Side-chain changes in a nanobody against CRRSP14

The target is putative cysteine-rich repeat secretory protein 14 (CRRSP14) from Arabidopsis thaliana.

Target sequence: LNMNNPYLYHKCSANQGEYKLGSLYKKSLDSGIQQLSKDNEVFRGGFVYMDHTDPNGTLRVYITFQCRGDIYGSHCRSCFATARAELFKRCPRDKAAIIWYDQCFLEFSSISTGGKINYDDNICIDTARARPNAKTHTGDDSVLEFLRLFENLTNIAVTKRNNFVKDVEKPALYAAGEKRFGNKKIYVMVQCTHDLTPRACVECVNHNVRQFQDCYEDKPVGLKKGARVLGRSCNFRFERYPFVNAKTSPNYLKF

Starting nanobody, numbered sequentially rather than by an antibody scheme: QVQLQESGGGLVQAGGSLRLSCTTSGFTFDYYAFSWFRQAPGEEREFVGAISWSGENTDYADSVKGRFTISRDNAKNTFYLQMNSLKTEDTAVYYCAADQSYYFFTSSSYYDYWGQGTQVTVSS

Modelled complex:
Amino acid sequence: LNMNNPYLYHKCSANQGEYKLGSLYKKSLDSGIQQLSKDNEVFRGGFVYMDHTDPNGTLRVYITFQCRGDIYGSHCRSCFATARAELFKRCPRDKAAIIWYDQCFLEFSSISTGGKINYDDNICIDTARARPNAKTHTGDDSVLEFLRLFENLTNIAVTKRNNFVKDVEKPALYAAGEKRFGNKKIYVMVQCTHDLTPRACVECVNHNVRQFQDCYEDKPVGLKKGARVLGRSCNFRFERYPFVNAKTSPNYLKF
Amino acid sequence: QVQLQESGGGLVQAGGSLRLSCTTSGFTFDYYAFSWFRQAPGEEREFVGAISWSGENTDYADSVKGRFTISRDNAKNTFYLQMNSLKTEDTAVYYCAADQSYYFFTSSSYYDYWGQGTQVTVSS
């Protein structure tokens, strides 16, 4: 079990403005985060979208937290604690902010986004190194194999429930797997925020795969050695090495 | 045009059984979740039960669990609600609903397609 949980990226969203320390907004935000931190069902299921309000019902804060689909319980709670501390340190006055770690993300906002795709602030993080000065040649089938695997995983993510979380019939909106091609394996994961419909999840993932071709293609050579696209509504990742716990990944697939 | 049509409603004595059918047509996609809802006069629509696209998963409201069974027959484009041990509080208009998506919800707001409803009346 890999215990590493590196920071990936964060965004403080200036377009929703700032709050003052001691304000009703800050009190409502802290109350919502505190309520989330004590809710064991969040960490058992690995997802919450919280529409939180002050006692008078006059201010709303929206909080989203999700663990990677193979992370539950104490590991999910540990990621939340790290994300909570760092998000407020990095974005101390913004009404909206998000932080991504390898094993989870945490977001808050003054504007409701639950159940809707948000394409803002998607980012590519690749681990491949293109060879500078490599000879140009036509592409290879590795990109096509990645796209086929990715589409198959997305289909499974939106049709199969998570067997590790009881009493949830909704599809996991997460799938991971591996495929051998030639002498190599690729390992792939897709995940949508669990508040999306299956249709929205497919749309989000398909959009991001098309929009971020440069993230996973290593033209002219083919597929990069690894990459991920982080998004507010969906993310995907592939590597040449295992990066999720197959034993705790629902519906893990070998092609 | 997508259409859903319920049938099988009627008058039945308490303790009896009915089987409702929902025939579907006009679907161009393989992925539909199906659900039954009911509505008594003056009340909001209430979730009764649902079946996943694959047929592998079902869910039921607590008030009908153990008495009602949902099934589907893809060859006939029909899905069913078998209602046993009926009670007077089961009296309602029953609606079938479908959503062009891979999973089901218990909230009626997620379903795009609805039948016209069929009346079920359970007499004491």

Every structure and binding outcome here is a computer prediction, not a measurement.

Problem: Say whether N57R is predicted to hurt or help the nanobody's binding.

Solution: Neither. With asparagine or the longer, positive arginine at this CDR2 position, the binder cannot be placed reliably on the target. The starting sequence remains the working design.

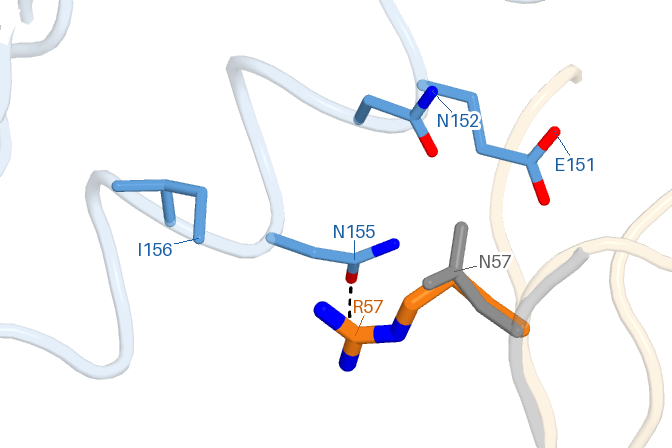
N57R near target Glu151, Asn152, Asn155 and Ile156 (blue), with the old binder overlaid on the new pose, the old side chain gray and the new one orange. Only one of the repeated predictions is pictured each time, with dashes for its possible hydrogen bonds; the discussion ignores those that don't recur across predictions.

Problem: How is predicted binding affected by F105Y?

Solution: It isn't, really. Adding a hydroxyl to this CDR3 ring still leaves the binder without a trustworthy pose, and the change is dropped.

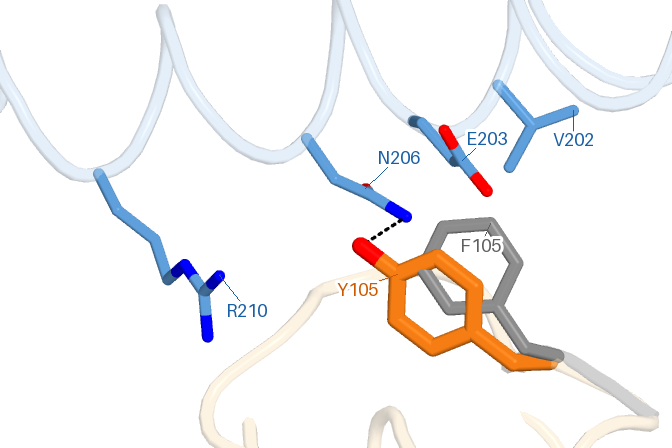
F105Y, overlaid near target Val202, Glu203, Asn206 and Arg210.

Problem: Identify the impact of T106Y+Y110R on modelled binding strength.

Solution: Modelled strength increases greatly. A definite pose appears, with both new CDR3 residues against a target helix. Binder Tyr106 lies against target Arg199, Val202 and Glu203 and makes a backbone hydrogen bond with Glu203. Binder Arg110 touches and hydrogen-bonds to target His207, although it sits near the target's similarly charged Arg210.

Tyrosine offers more surface than threonine, and arginine is a long hydrogen-bond donor, so either could help anchor the loop. We cannot divide the credit. This candidate becomes the working design.

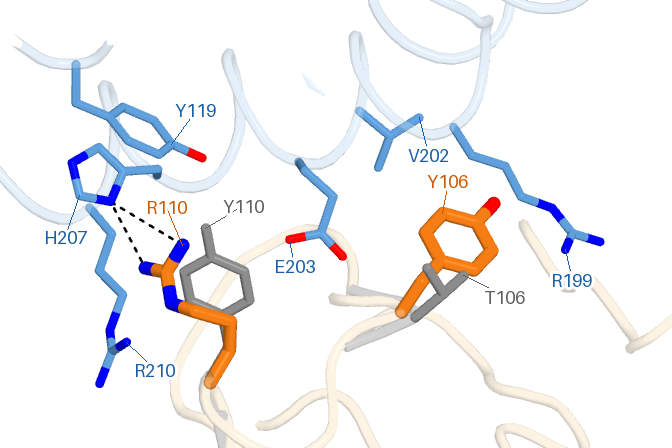
T106Y+Y110R, overlaid near target Tyr119, Arg199, Val202, Glu203, His207 and Arg210.

Problem: Is T28D+D30E+Q100R likely to be harmful to binding?

Solution: Yes, it is predicted to be very harmful. Beforehand, binder Thr28 and Asp30 in CDR1 have no lasting contact with the target, and Gln100 in CDR3 only grazes target Arg210. Afterwards the pose is unreliable, which such marginal contacts do not explain. We keep the working design.

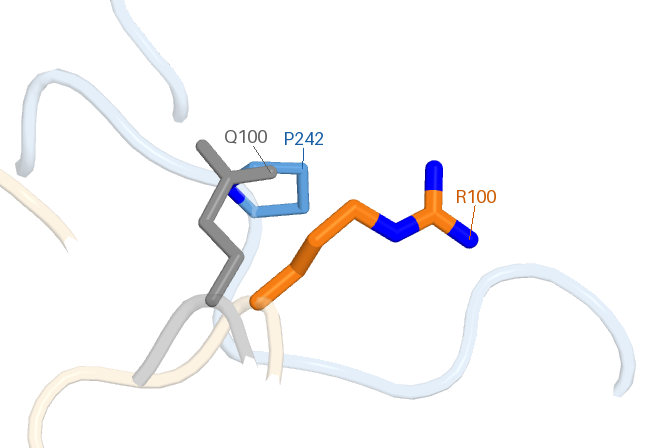
Q100R, overlaid near target Pro242.

Problem: Say whether D30S+F34M+F105W+S107Q is expected to hurt or help binding.

Solution: It hurts predicted binding badly. In the working design, Phe105 rests on target Glu203, Asn206, His207 and Arg210, and Ser107 has a backbone hydrogen bond with Glu203. The binder's Asp30 and Phe34, both in CDR1, do not engage the target. The candidate has no dependable placement, and we discard it without being able to blame any single change.

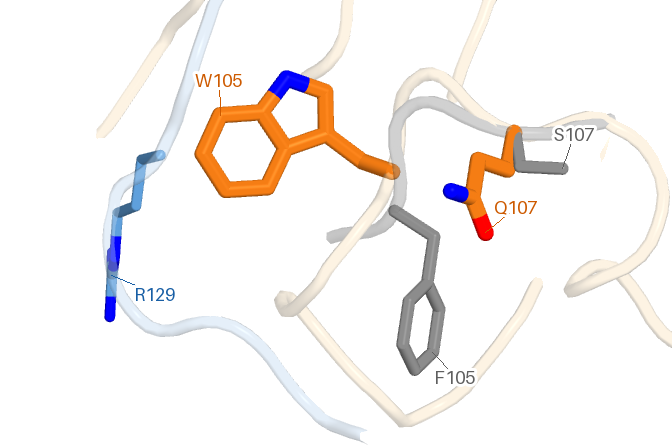
F105W+S107Q, overlaid near target Arg129.

Problem: How is computed binding affected by T28D+D30S+Q100R?

Solution: Negatively. Binder positions 28 and 30 stay off the target, and Arg100 brushes target Arg210 as glutamine does. Elsewhere, binder Trp53 and Tyr102 gain packing on target Arg148 and Leu147, respectively. However, Tyr102 loses its hydrogen bond to target Thr154, and binder Asp112 its salt bridge with Arg210. Those polar losses may outweigh the gains, and the working design stands.

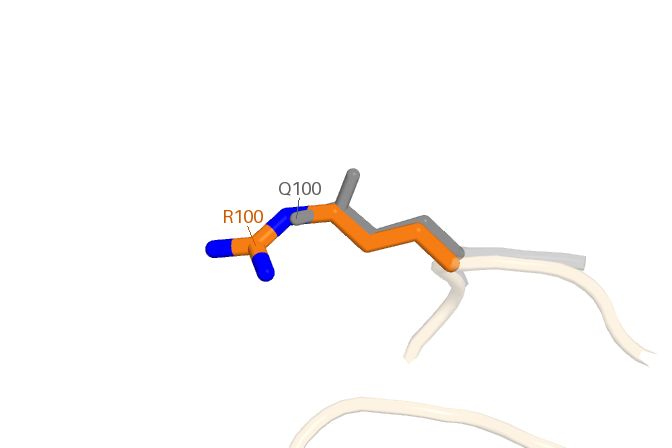
Q100R, with no target residue near enough to draw.

Problem: Identify the impact of F34M+Q100R+F105W on predicted binding strength.

Solution: Predicted strength is essentially unaffected. Binder position 34 remains out of contact, and position 100 still only skims target Arg210. Binder Trp105 keeps phenylalanine's contacts with target Glu203, Asn206 and His207 but gives up Arg210. Packing also reshuffles around target Leu144, Leu147 and Arg148, with no apparent net benefit. The candidate is not adopted.

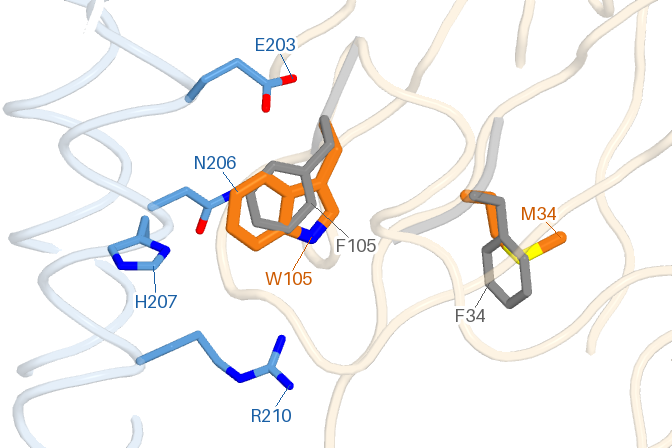
F34M+F105W, with target Glu203, Asn206, His207 and Arg210.

Problem: Is F34M+Q100R+F105W+S107E likely to be harmful to binding?

Solution: No, it is predicted to be beneficial. Only S107E separates this candidate from the previous one, so it makes the difference in this background. Binder Glu107 keeps serine's backbone hydrogen bond with target Glu203 and also packs against that residue. Two glutamates should repel, so the benefit plausibly comes from reach rather than charge.

Binder Met34 and Trp105 behave as in the previous candidate. Binder Arg100 gains a backbone hydrogen bond with target Arg210, and binder Tyr103 a hydrogen bond to target Asn155, while binder Asp112 loses its salt bridge with Arg210. All four changes enter the working design.

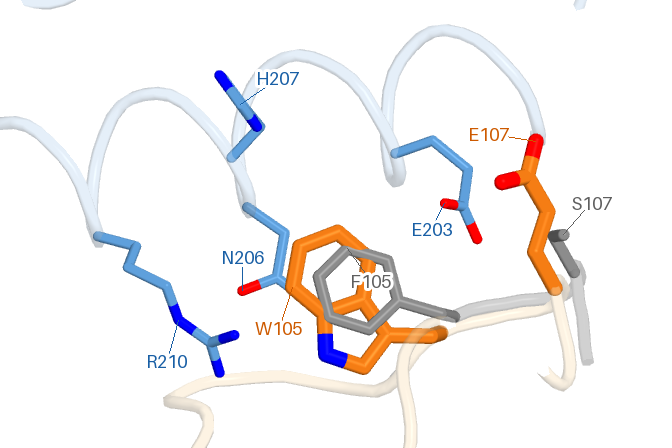
F105W+S107E, with target Glu203, Asn206, His207 and Arg210.

Problem: Say whether W105Y is predicted to hurt or help binding.

Solution: It hurts. Binder Tyr105 meets target Glu203, Asn206 and His207, just as tryptophan does, but its neighbours shift. Binder Arg100 loses its backbone bond with target Arg210, and binder Glu107 no longer presses against Glu203. New contacts, including those from binder Tyr103 to Asn206, apparently do not compensate. The larger indole may hold the loop in a better position, and Trp105 stays.

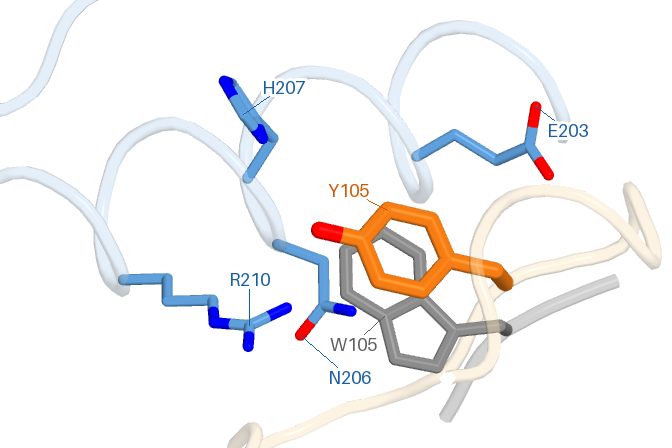
W105Y, with target Glu203, Asn206, His207 and Arg210.

Problem: How is modelled binding affected by D30S+R100E?

Solution: Negatively, and by a wide margin. Binder position 30 is out of contact either way. Binder Glu100 loses arginine's backbone bond with target Arg210 and scarcely reaches it, while binder Tyr102 stops packing against target Thr154. The salt bridge from binder Asp112 to Arg210 returns without rescuing the candidate. You might expect an acid near Arg210 to help, but Glu100 forms no salt bridge with it. We reject the pair.

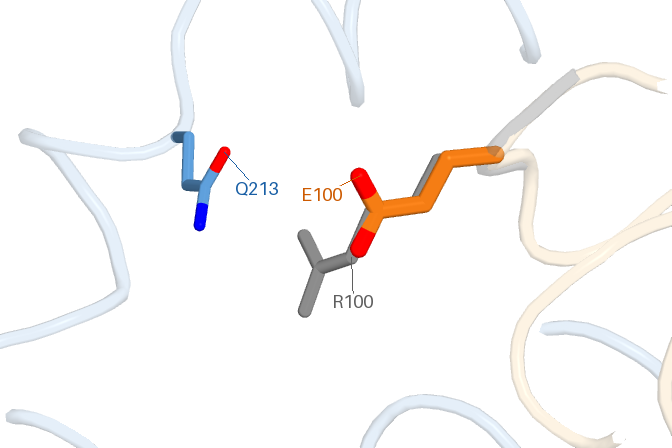
R100E, with target Gln213.

Problem: Identify the impact of D30S+M34F on computed binding strength.

Solution: Computed strength increases slightly. The pair removes a charge from CDR1 and restores its original phenylalanine. Neither position holds a contact with the target before or after, so the contacts do not explain the gain. Both changes join the working design. Since D30S is tolerated here, R100E is the likelier cause of the previous candidate's decline.

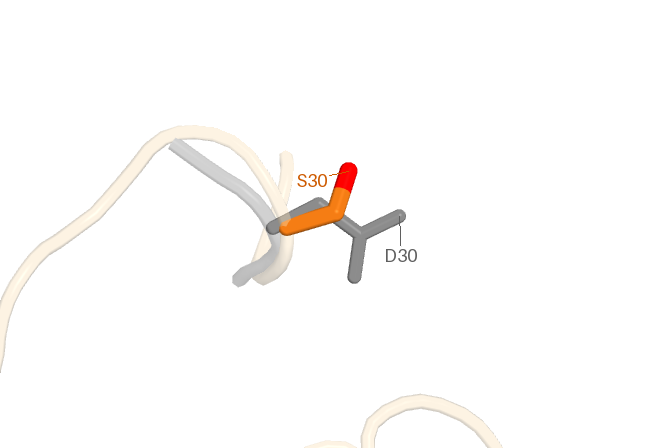
D30S, with no target residue near enough to draw.

Problem: Is F34M+E107Q likely to be harmful to binding?

Solution: No, it is predicted to be about neutral. Binder position 34 again makes no stable contact, and Gln107 reproduces glutamate's backbone bond and packing with target Glu203. Glutamine is similar in length but uncharged, which supports the idea that reach matters here. The working design is unchanged.

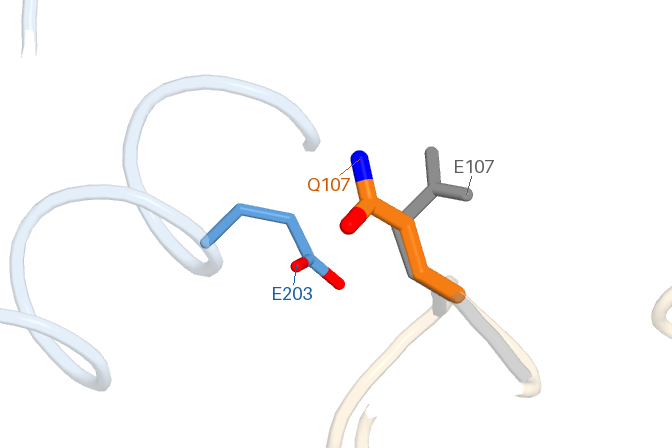
E107Q, with target Glu203.

Problem: Say whether F104Y+Y106D+E107M is expected to hurt or help binding.

Solution: It hurts predicted binding severely. In the working design, Phe104 has a backbone hydrogen bond with target Asn206, Tyr106 covers target Arg199, Val202 and Glu203, and Glu107 leans on Glu203. With these CDR3 changes, no credible pose remains. Y106D is a natural suspect, because it trades a broad ring for a short acid beside Glu203, but it is not tested alone. The candidate is set aside.

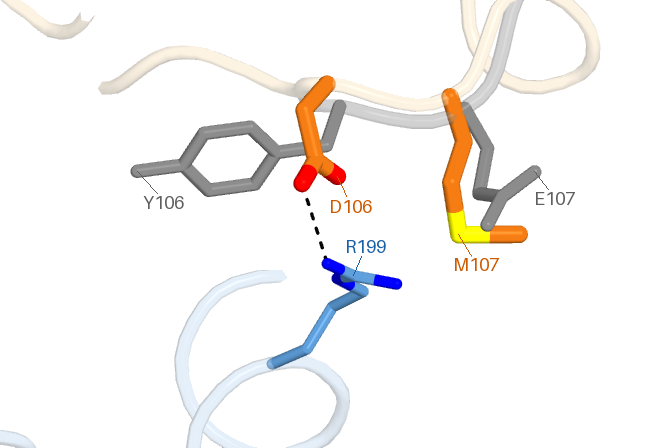
Y106D+E107M, overlaid near target Arg199.

Problem: How is predicted binding affected by F34M+E107H?

Solution: It isn't, really. Binder His107 keeps the backbone bond and packing with target Glu203, and position 34 stays off the interface. Extra packing on target Arg148, Glu151 and Val205 brings no clear advantage, so we retain Phe34 and Glu107.

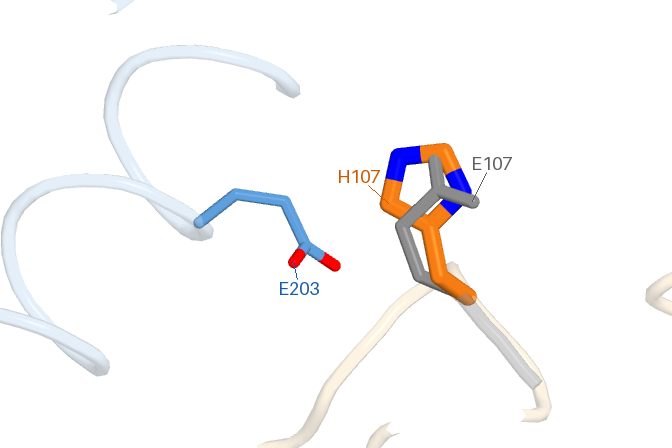
E107H, with target Glu203.

The best design overall carries D30S+Q100R+F105W+T106Y+S107E+Y110R and is predicted to bind far better than the start, with a confidently modelled interface.

Final sequence: QVQLQESGGGLVQAGGSLRLSCTTSGFTFSYYAFSWFRQAPGEEREFVGAISWSGENTDYADSVKGRFTISRDNAKNTFYLQMNSLKTEDTAVYYCAADRSYYFWYESSRYDYWGQGTQVTVSS

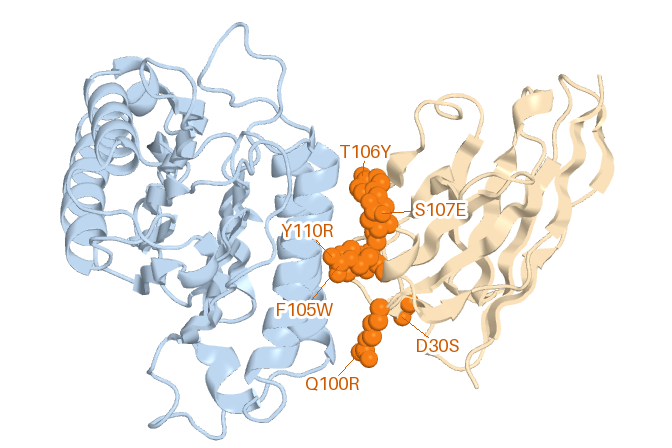
The final complex, with the target pale blue, the binder pale orange and side chains that differ from the start as orange spheres.

What, then, does this target want? The predictions favor an aromatic CDR3 spread over its helices. Binder Tyr102 and Tyr103 span the surface from target Glu151 and Thr154 across to Val202, Asn206 and Val209. Tyr106 and Arg110 are the binder pair with which a reliable pose first appears, and in the final model Arg110 forms a salt bridge with target Glu203 and hydrogen-bonds to target Tyr119 and His207. At binder position 105, tryptophan is favored over tyrosine. Position 107 seems to want a side chain large enough to rest on Glu203, with glutamate, glutamine and histidine doing about equally well.

Unchanged residues supply much of the remaining modelled interface. Binder Trp53 covers target Leu144, Leu147 and Arg148, and joins binder Ser52, Ser54 and Asn57 in hydrogen-bonding to target Glu151. The binder's acidic Glu56, Asp59 and Asp99 pair with target Arg148, Arg199 and Arg210, respectively.

The predictions disfavor the combinations that put an acid at binder position 28, 100 or 106, although none of those changes is tested alone. They also favor judging each change in context: D30S+F34M+F105W+S107Q loses the pose when the binder has Gln100, yet the same four residues are tolerated alongside Arg100.